# Minibinder variants against an HTH tetR-type domain-containing protein

The binder covers a mostly helical surface of an HTH tetR-type domain-containing protein, where nonpolar side chains lie among polar and charged ones, with a few loop residues alongside. The binder itself is a helical protein of 77 residues.

Target sequence: MSVTTKANEKDQKILDAATKFFLTHGFSGTTTDMIQKEAGVSKATMYGCYKNKEVMFAAVIERQCRNMQEQIILVETKAENLRSALTEIGKTYLCFILSHSGLAFFRVCIAEAVRFPELSEKFFEVGPQKLANIIAGYLEKSQKNKEIELNSSADIAANIFLALLRSDAHLKCLTHPNYTIPDSEINSWVEYVVDLFMKNIDIKNRV

Starting binder: SLPARLRRGTDDPAELLALGAAAPSAMREHASNRALVKEISALFIEAYNRADFSSFTDAEKKLALLNRNFILFLGAD

Predicted structure:
């Protein structure tokens, strides 16, 4: 059960430093020397954890996407019903992707995609695709419990839910750095999307 | 205020988890003030690093770490 706290601390220091520099300098503008100096670890320690910059970037991607996804999984275990779960999932998701750092991270992935296609492919696999799979699993469970009736595969339903949440707002934020959506508008949009989505699948509300 | 509560610090697991749950909303409210967003992030990381996790359950430790990494991401420059 126990993992050494010292090993976890050094790994977190490396990823913290890498996250900072990849978001501010991009992949191409960041060096392993910059990360090592900021993390305050020996070169032997750093290369023992991550052999090169590409591996570090993939680990940063994976950590941040997993972090958001694990918060969403925890919502499932605590939620009273599917509607409240989807509401909290939507708020968590939009909080992540519409944040200053979330937008910056997405821009980095886009900017590096042509030169480093394997990094962008990894991003999609561990980020958007994995999140859609998690939500699809939750929807399948709810259908098995006869709380909802899907008109499509669970995968399609999950992707529709996420697409509704993003709307045009995500693209506008990505391309307009001075455009900011107030938290109250985000919360209202999430509630609207959840109401619309549930109206089409909730057995109790399908009339 | 959330920054004031973070500057004061805490030894209480419940308070650390409550601050971690509240910080993202505060950071979003102040999104146009990057200095404040970065300060909230830095203060939470300091509080996390000072915390004594001996009284935390495994679930609480996991949640605290998830909050820390999310807050760090939101405040990254």
């Amino acid at each position: 059960m126990s993992v050494t706290t010292k090993a976890n601390e050094k790994d977190q220091k490396i990823l913290d430093a890498a996250t900072k520099f990849f978001l501010t300098h991009g992949f191409s503008g960041t060096t392993t020397d910059m990360i090592q100096k900021e993390a305050g670890v020996s070169k032997a320690t750093m290369y023992g954890c991550y052999k090169n910059k590409e591996v570090m970037f993939a680990a940063v991607i994976e950590r941040q996407c997993r972090n958001m996804q694990e918060q969403i999984i925890l919502v499932e275990t605590k939620a009273e019903n599917l509607r409240s779960a989807l509401t909290e999932i939507g708020k968590t998701y939009l909080c992540f992707i519409l944040s200053h750092s979330g937008l910056a991270f997405f821009r980095v992935c886009i900017a590096e995609a042509v030169r480093f296609p394997e990094l962008s492919e990894k991003f999609f696999e561990v980020g958007p695709q994995k999140l859609a799979n998690i939500i699809a699993g939750y929807l399948e469970k709810s259908q098995k419990n006869k709380e909802i009736e899907l008109n499509s595969s669970a995968d399609i339903a999950a992707n529709i839910f996420l697409a509704l949440l993003r709307s045009d707002a995500h693209l506008k934020c990505l391309t307009h750095p001075n455009y900011t959506i107030p938290d109250s508008e985000i919360n209202s949009w999430v509630e609207y999307v959840v109401d619309l989505f549930m109206k089409n699948i909730d057995i109790k509300n399908r009339v | 205020s959330l920054p004031a509560r973070l500057r004061r610090g805490t030894d209480d697991p419940a308070e650390l988890l409550a601050l971690g749950a509240a910080a993202p909303s505060a950071m979003r409210e102040h999104a146009s003030n990057r200095a404040l967003v970065k300060e909230i992030s830095a203060l939470f990381i300091e509080a996390y690093n000072r915390a004594d996790f001996s009284s935390f359950t495994d679930a609480e430790k996991k949640l605290a770490l998830l909050n820390r990494n999310f807050i760090l991401f939101l405040g990254a420059d």

All structures here are predicted, and every outcome comes from a calculation on them, not a measurement. Each candidate is made from and compared with the parent, the best design so far. Its mutations carry forward only if it ranks higher.

## 1. L65S/N69D

Both positions lie in binder helix 4, where L65 has no steady target contact and N69 rests against target R63. The calculation disfavors the pair. No reliable binding pose emerges, so neither mutation can be singled out.

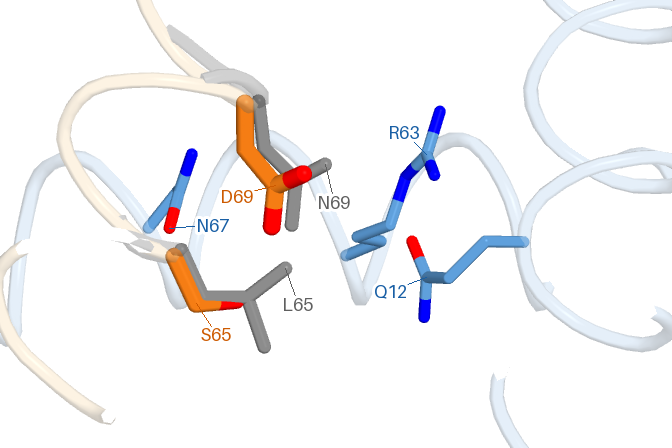
L65S/N69D overlaid on the parent's pose near target Q12, R63 and N67, with old side chains gray, new ones orange and target residues blue. Only one of the repeated predictions is pictured each time, with dashes for its possible hydrogen bonds; a bond that most other predictions lack is treated as absent in the text.

## 2. R68P

Binder R68, in helix 4, forms a salt bridge with target D16 while lying near the like charge of target R63. Proline is predicted to weaken binding. The candidate's placement is uncertain, but proline cannot form that bridge and lacks the backbone NH used in helical hydrogen bonding, and either loss could matter.

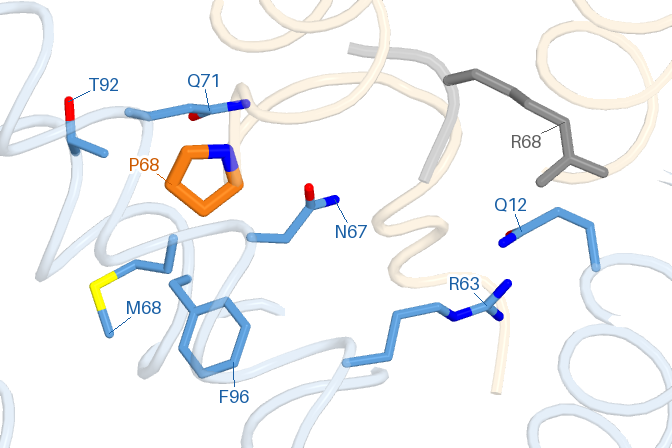
R68P overlaid on the parent's pose, with target Q12, R63 and N67 among the residues drawn.

## 3. L66V

In helix 4, binder L66 lies against target N67 and E70. Predicted affinity is essentially unchanged with valine, and the parent stays. V66 keeps only the E70 contact, while binder L65 and N69 gain contacts with target Q12, and binder N67 hydrogen-bonds to target Q71. These gains may offset the shorter side chain.

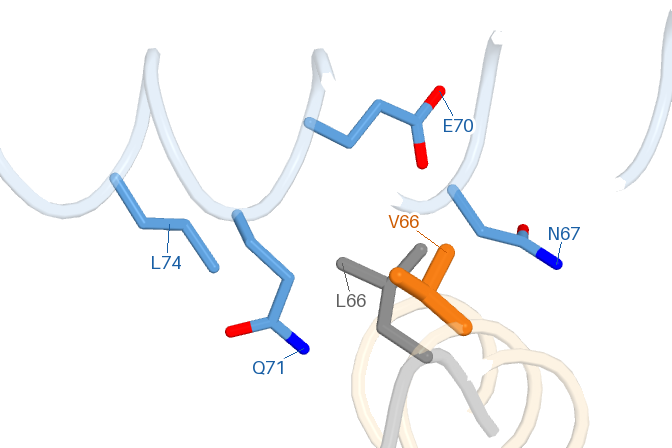
L66V with target N67, E70, Q71 and L74.

## 4. N69L/G75T

Binder N69 contacts target R63, and G75, farther along helix 4, grazes target S101. Together the mutations are predicted to destabilize the complex. With no dependable pose, the cause stays open: leucine removes a polar amide, and threonine adds bulk where there may be little room.

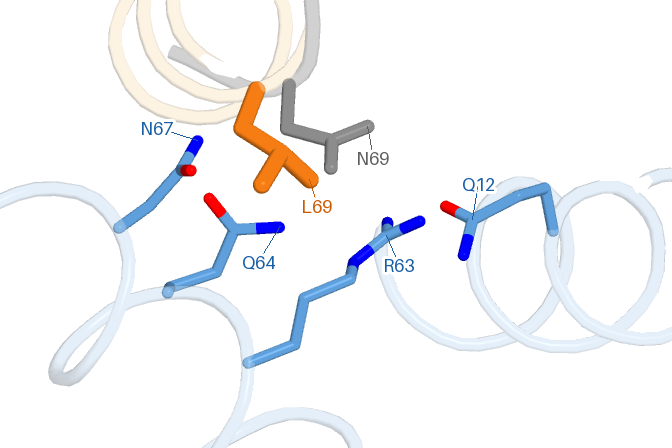
N69L overlaid on the parent's pose beside target Q12, R63, Q64 and N67.

## 5. R28M/L63Y

From helix 2, binder R28 touches target C95 and pairs with target D183, while binder L63 in helix 4 only brushes target L74. Predicted affinity falls. The model cannot place this candidate with confidence. Losing the salt bridge is a plausible cost, though the tyrosine may also contribute.

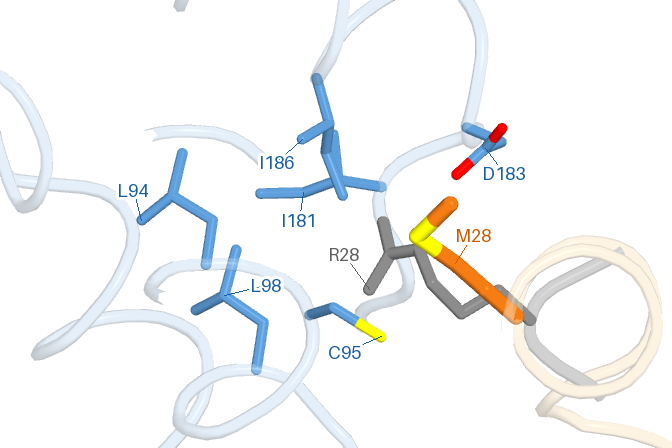
R28M overlaid on the parent's pose near target C95, D183 and I186.

## 6. D58W

Binder D58 sits in helix 4 without a lasting target contact. Tryptophan here is disfavored by the calculation. The bound arrangement is unresolved, and the contacts offer no explanation.

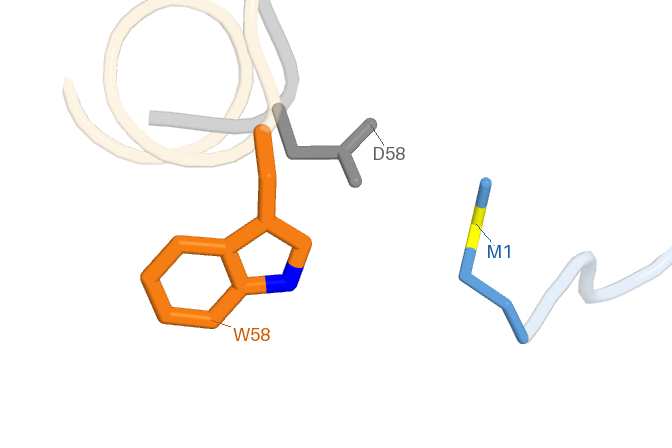
D58W overlaid on the parent's pose, with target M1.

## 7. A31P/L63R

Binder loop residue A31 grazes target T180, and binder L63 in helix 4 grazes target L74. The pair is predicted to strengthen binding, and this candidate becomes the parent. P31 has no steady target contact, and binder R63 lies near the like charge of target K78, so the contacts do not explain the gain. Proline might stiffen the loop, but its effect is not isolated.

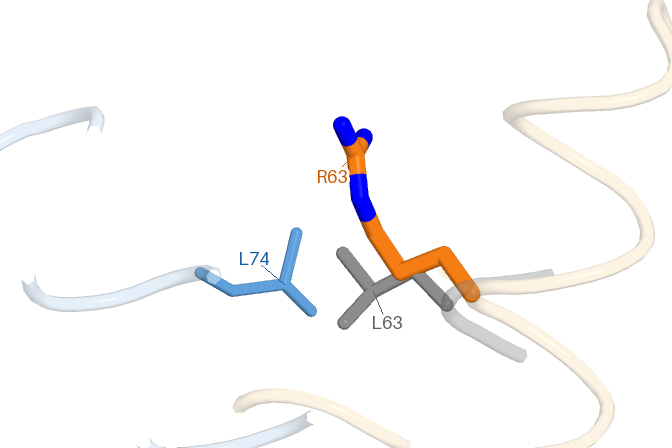
L63R beside target L74.

## 8. L74V

Late in helix 4, binder L74 hydrogen-bonds through its backbone to target S101. Predicted affinity rises with valine, which is carried forward.

V74 now sits against target C95 and F96, and the binder shifts. Binder P24 reaches target Q71, while binder R28 leaves target C95 for K91 and a salt bridge with E88. Binder R34 loses target H100, and binder K62 loses its bridge to target E70. The compact nonpolar side chain may allow a better overall fit.

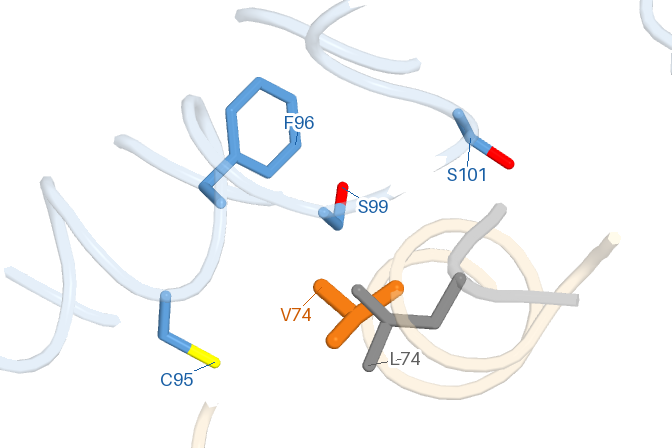
L74V with target C95, F96, S99 and S101.

## 9. R63H

In the current parent, binder R63 in helix 4 forms a salt bridge with target E70. Histidine is predicted to destabilize the complex. H63 lies against target L74 instead. Binder R28 and R34 regain target C95 and H100, respectively, and binder E29 loses target K91. Shorter and mostly neutral, histidine is probably a poorer partner for the glutamate.

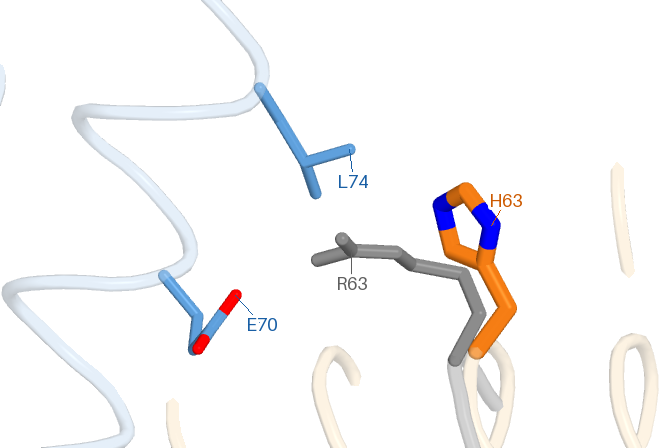
R63H with target E70 and L74.

## 10. P31L/R50S/N69E

Binder loop residue P31 now nestles against target C95, D183 and I186, while binder R50 in helix 3 has no steady target partner. Binder N69 in helix 4 hydrogen-bonds to target Q12 and touches target R63 and N67. Predicted affinity falls sharply. No trustworthy pose remains. Changing two contacting residues is the likely cause, but the three mutations cannot be separated.

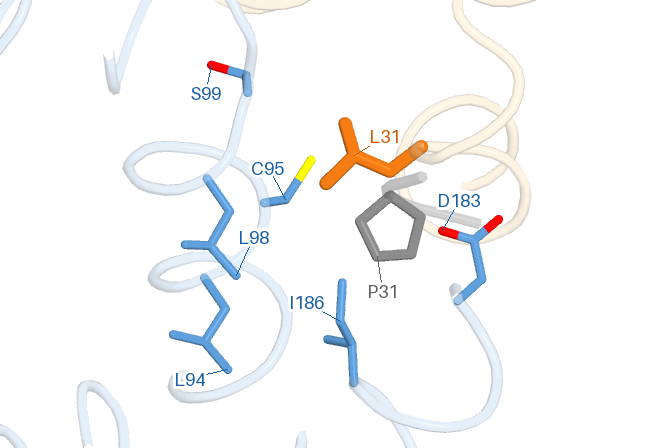
P31L with target residues including C95, D183 and I186.

## 11. H30N/N69D

Binder H30, in a loop, skims target D183, and binder N69 in helix 4 hydrogen-bonds to target Q12 while touching target R63 and N67. The calculation strongly disfavors this pair. Its pose is uncertain. Aspartate resembles asparagine in shape but adds a charge and loses the side-chain hydrogen-bond donor. All four candidates that replace N69 rank lower, which suggests the amide matters, although each carries other mutations.

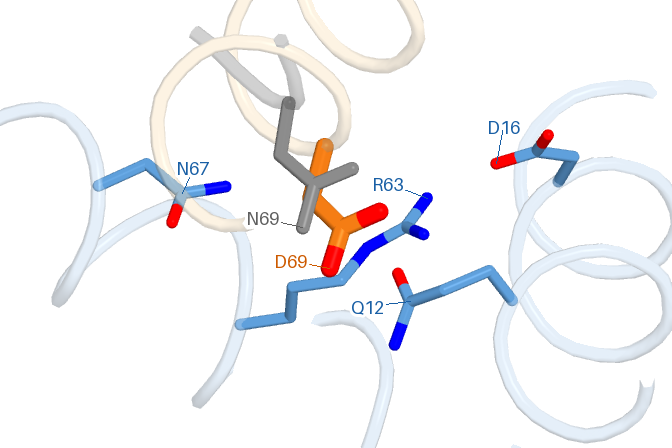
N69D overlaid on the parent's pose near target Q12, D16, R63 and N67.

## 12. A42E/S55G/K61R

Binder A42 in helix 3 and S55 in a loop lack steady target contacts, and K61 in helix 4 brushes target M1 and T5. The combination is favored by the calculation, and all three mutations join the parent. None of the new residues holds a target contact, leaving the gain unexplained at the interface.

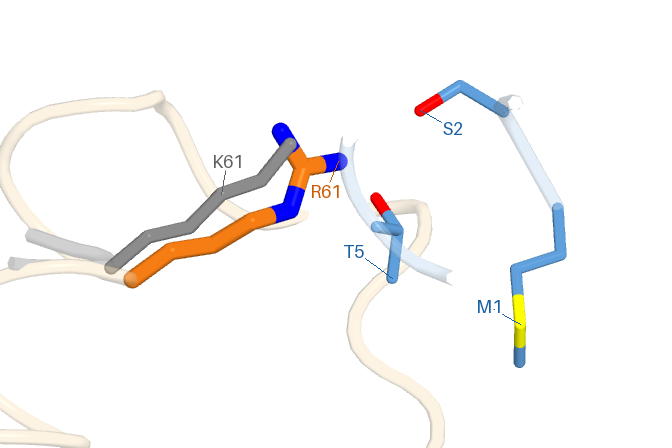
K61R with target M1, S2 and T5.

## 13. N67L

Binder N67, in helix 4, hydrogen-bonds to target Q71. Leucine is predicted to weaken binding greatly. L67 hardly reaches Q71, and its side chain cannot form hydrogen bonds. The likely cost is a polar interaction lost with little packing in return.

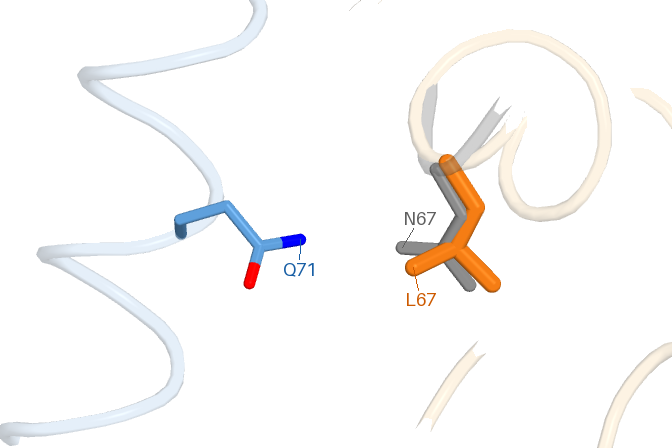
N67L beside target Q71.

## 14. R63H/V74D

In helix 4, binder R63 now only grazes target E70 and L74, while binder V74 rests on target F96. The pair is predicted to destabilize the complex severely.

Binder H63 meets target L74, and binder D74 hydrogen-bonds with target S99, H100 and S101. The pose moves: binder R28 trades target E88 and K91 for D183, binder L66 gains target N67, and binder P24 loses target Q71. A charge beside nonpolar F96 may cost more than the new hydrogen bonds repay, though R63H was also disfavored alone.

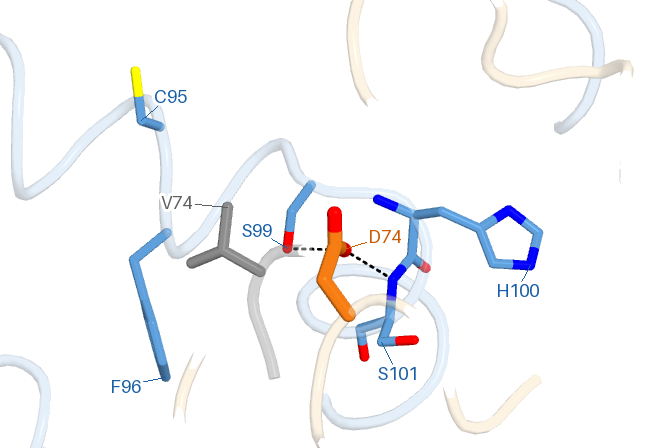
V74D with target C95, F96, S99, H100 and S101.

## 15. L66F/A76Q

Binder L66 in helix 4 contacts target E70, and binder A76 in the terminal loop lightly touches target H100 and S101. With both mutated, predicted affinity falls. F66 still contacts E70, and Q76 adds only a glancing approach to target T19. The extra bulk appears to gain little, but the contacts do not account for the decline.

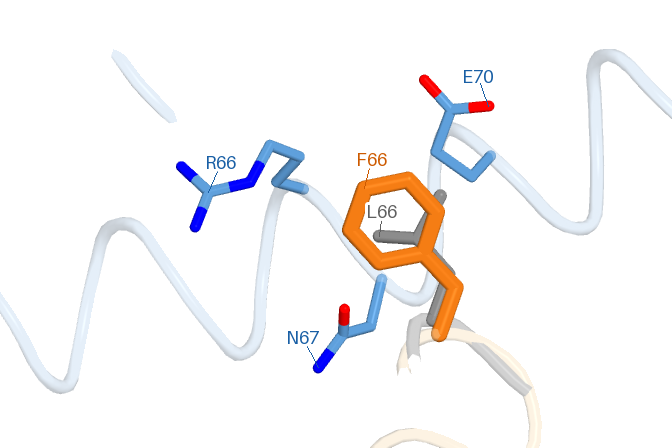
L66F with target R66, N67 and E70.

## 16. P24I

Binder P24, in helix 2, leans on target Q71. Isoleucine is predicted to stabilize the complex and enters the parent. I24 keeps the Q71 contact, while binder F70 gains target C95 and binder F73 gains target T19. A larger nonpolar side chain, or release of proline's backbone constraint, may help these rings settle against the target.

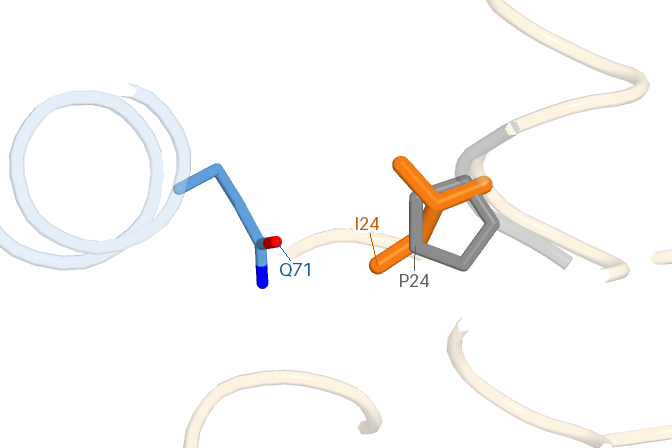
P24I beside target Q71.

## 17. V74M

Binder V74 in helix 4 contacts target F96. The calculation disfavors methionine. M74 reaches target C95, F96 and S99, and the backbone of binder A76 hydrogen-bonds to target S101. However, binder R28 and F70 both lose target T92, and binder E29 loses target K91. As with leucine, a longer side chain may compromise the fit elsewhere.

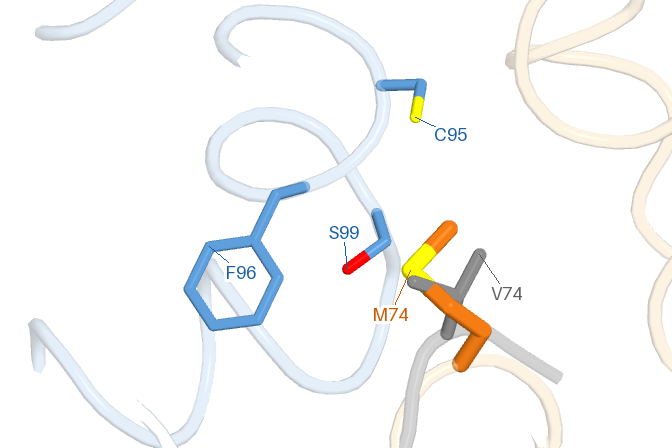
V74M with target C95, F96 and S99.

## 18. R28L/F73N

Binder R28 in helix 2 bridges to target E88 and lies along target K91 and T92. Binder F73 in helix 4 fits among target T19, Q64, F96, S101, G102 and F105, with a backbone hydrogen bond to S101. Predicted affinity falls steeply.

L28 touches target T92 and C95. N73 retains F96 and the backbone bond and hydrogen-bonds to target Q64, but loses the ring's other packing. Binder I24 and E29 also lose contacts, while binder R34 and V74 gain some. Both the missing salt bridge and the missing ring probably contribute, in unknown shares.

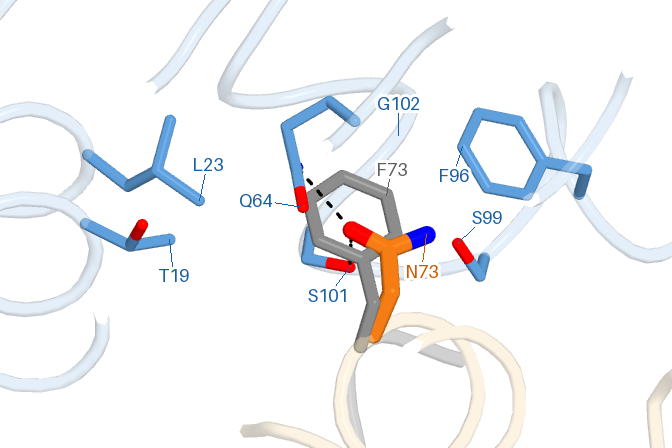
F73N with target residues including T19, Q64, F96 and S101.

## What the predictions favor

Candidate 16 is the best overall, with predicted binding far stronger than that of the starting design. It carries P24I/A31P/A42E/S55G/K61R/L63R/L74V.

Final binder: SLPARLRRGTDDPAELLALGAAAISAMREHPSNRALVKEISELFIEAYNRADFSGFTDAERKRALLNRNFILFVGAD

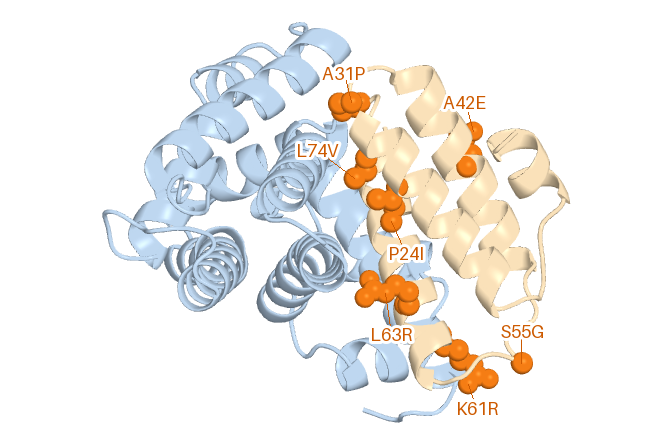
The final complex, with the target pale blue, the binder pale orange and side chains that differ from the start as orange spheres.

Binder helix 4 carries most of the modelled interface. Its aromatic F70 spans target N67, M68, Q71, T92, C95 and F96, while its F73 covers the patch around target F96 and F105. Beside them, the predictions favor compact, nonpolar valine at binder position 74 over leucine or methionine. Polar partners surround this core: binder N67 with target Q71, binder N69 with target Q12, and binder R68 with target D16. Of the two amides, only N67 is tested alone.

A second contact region comes from binder helix 2 and the following loop. Isoleucine is favored over proline at position 24, and binder R28 and E29 complement the charges of target E88 and K91. Binder P31 and S32 meet the target around D183. Back in helix 4, position 63 favors arginine over histidine, and position 66 accepts leucine or valine.

The predictions therefore favor keeping the aromatic core, the amides and the matched charges together. They argue against proline at binder position 68, leucine at 67, tryptophan at 58 and longer side chains at 74. Less directly, from combined mutations, they also caution against a negative charge at 74 and against replacing binder R28, N69 or F73.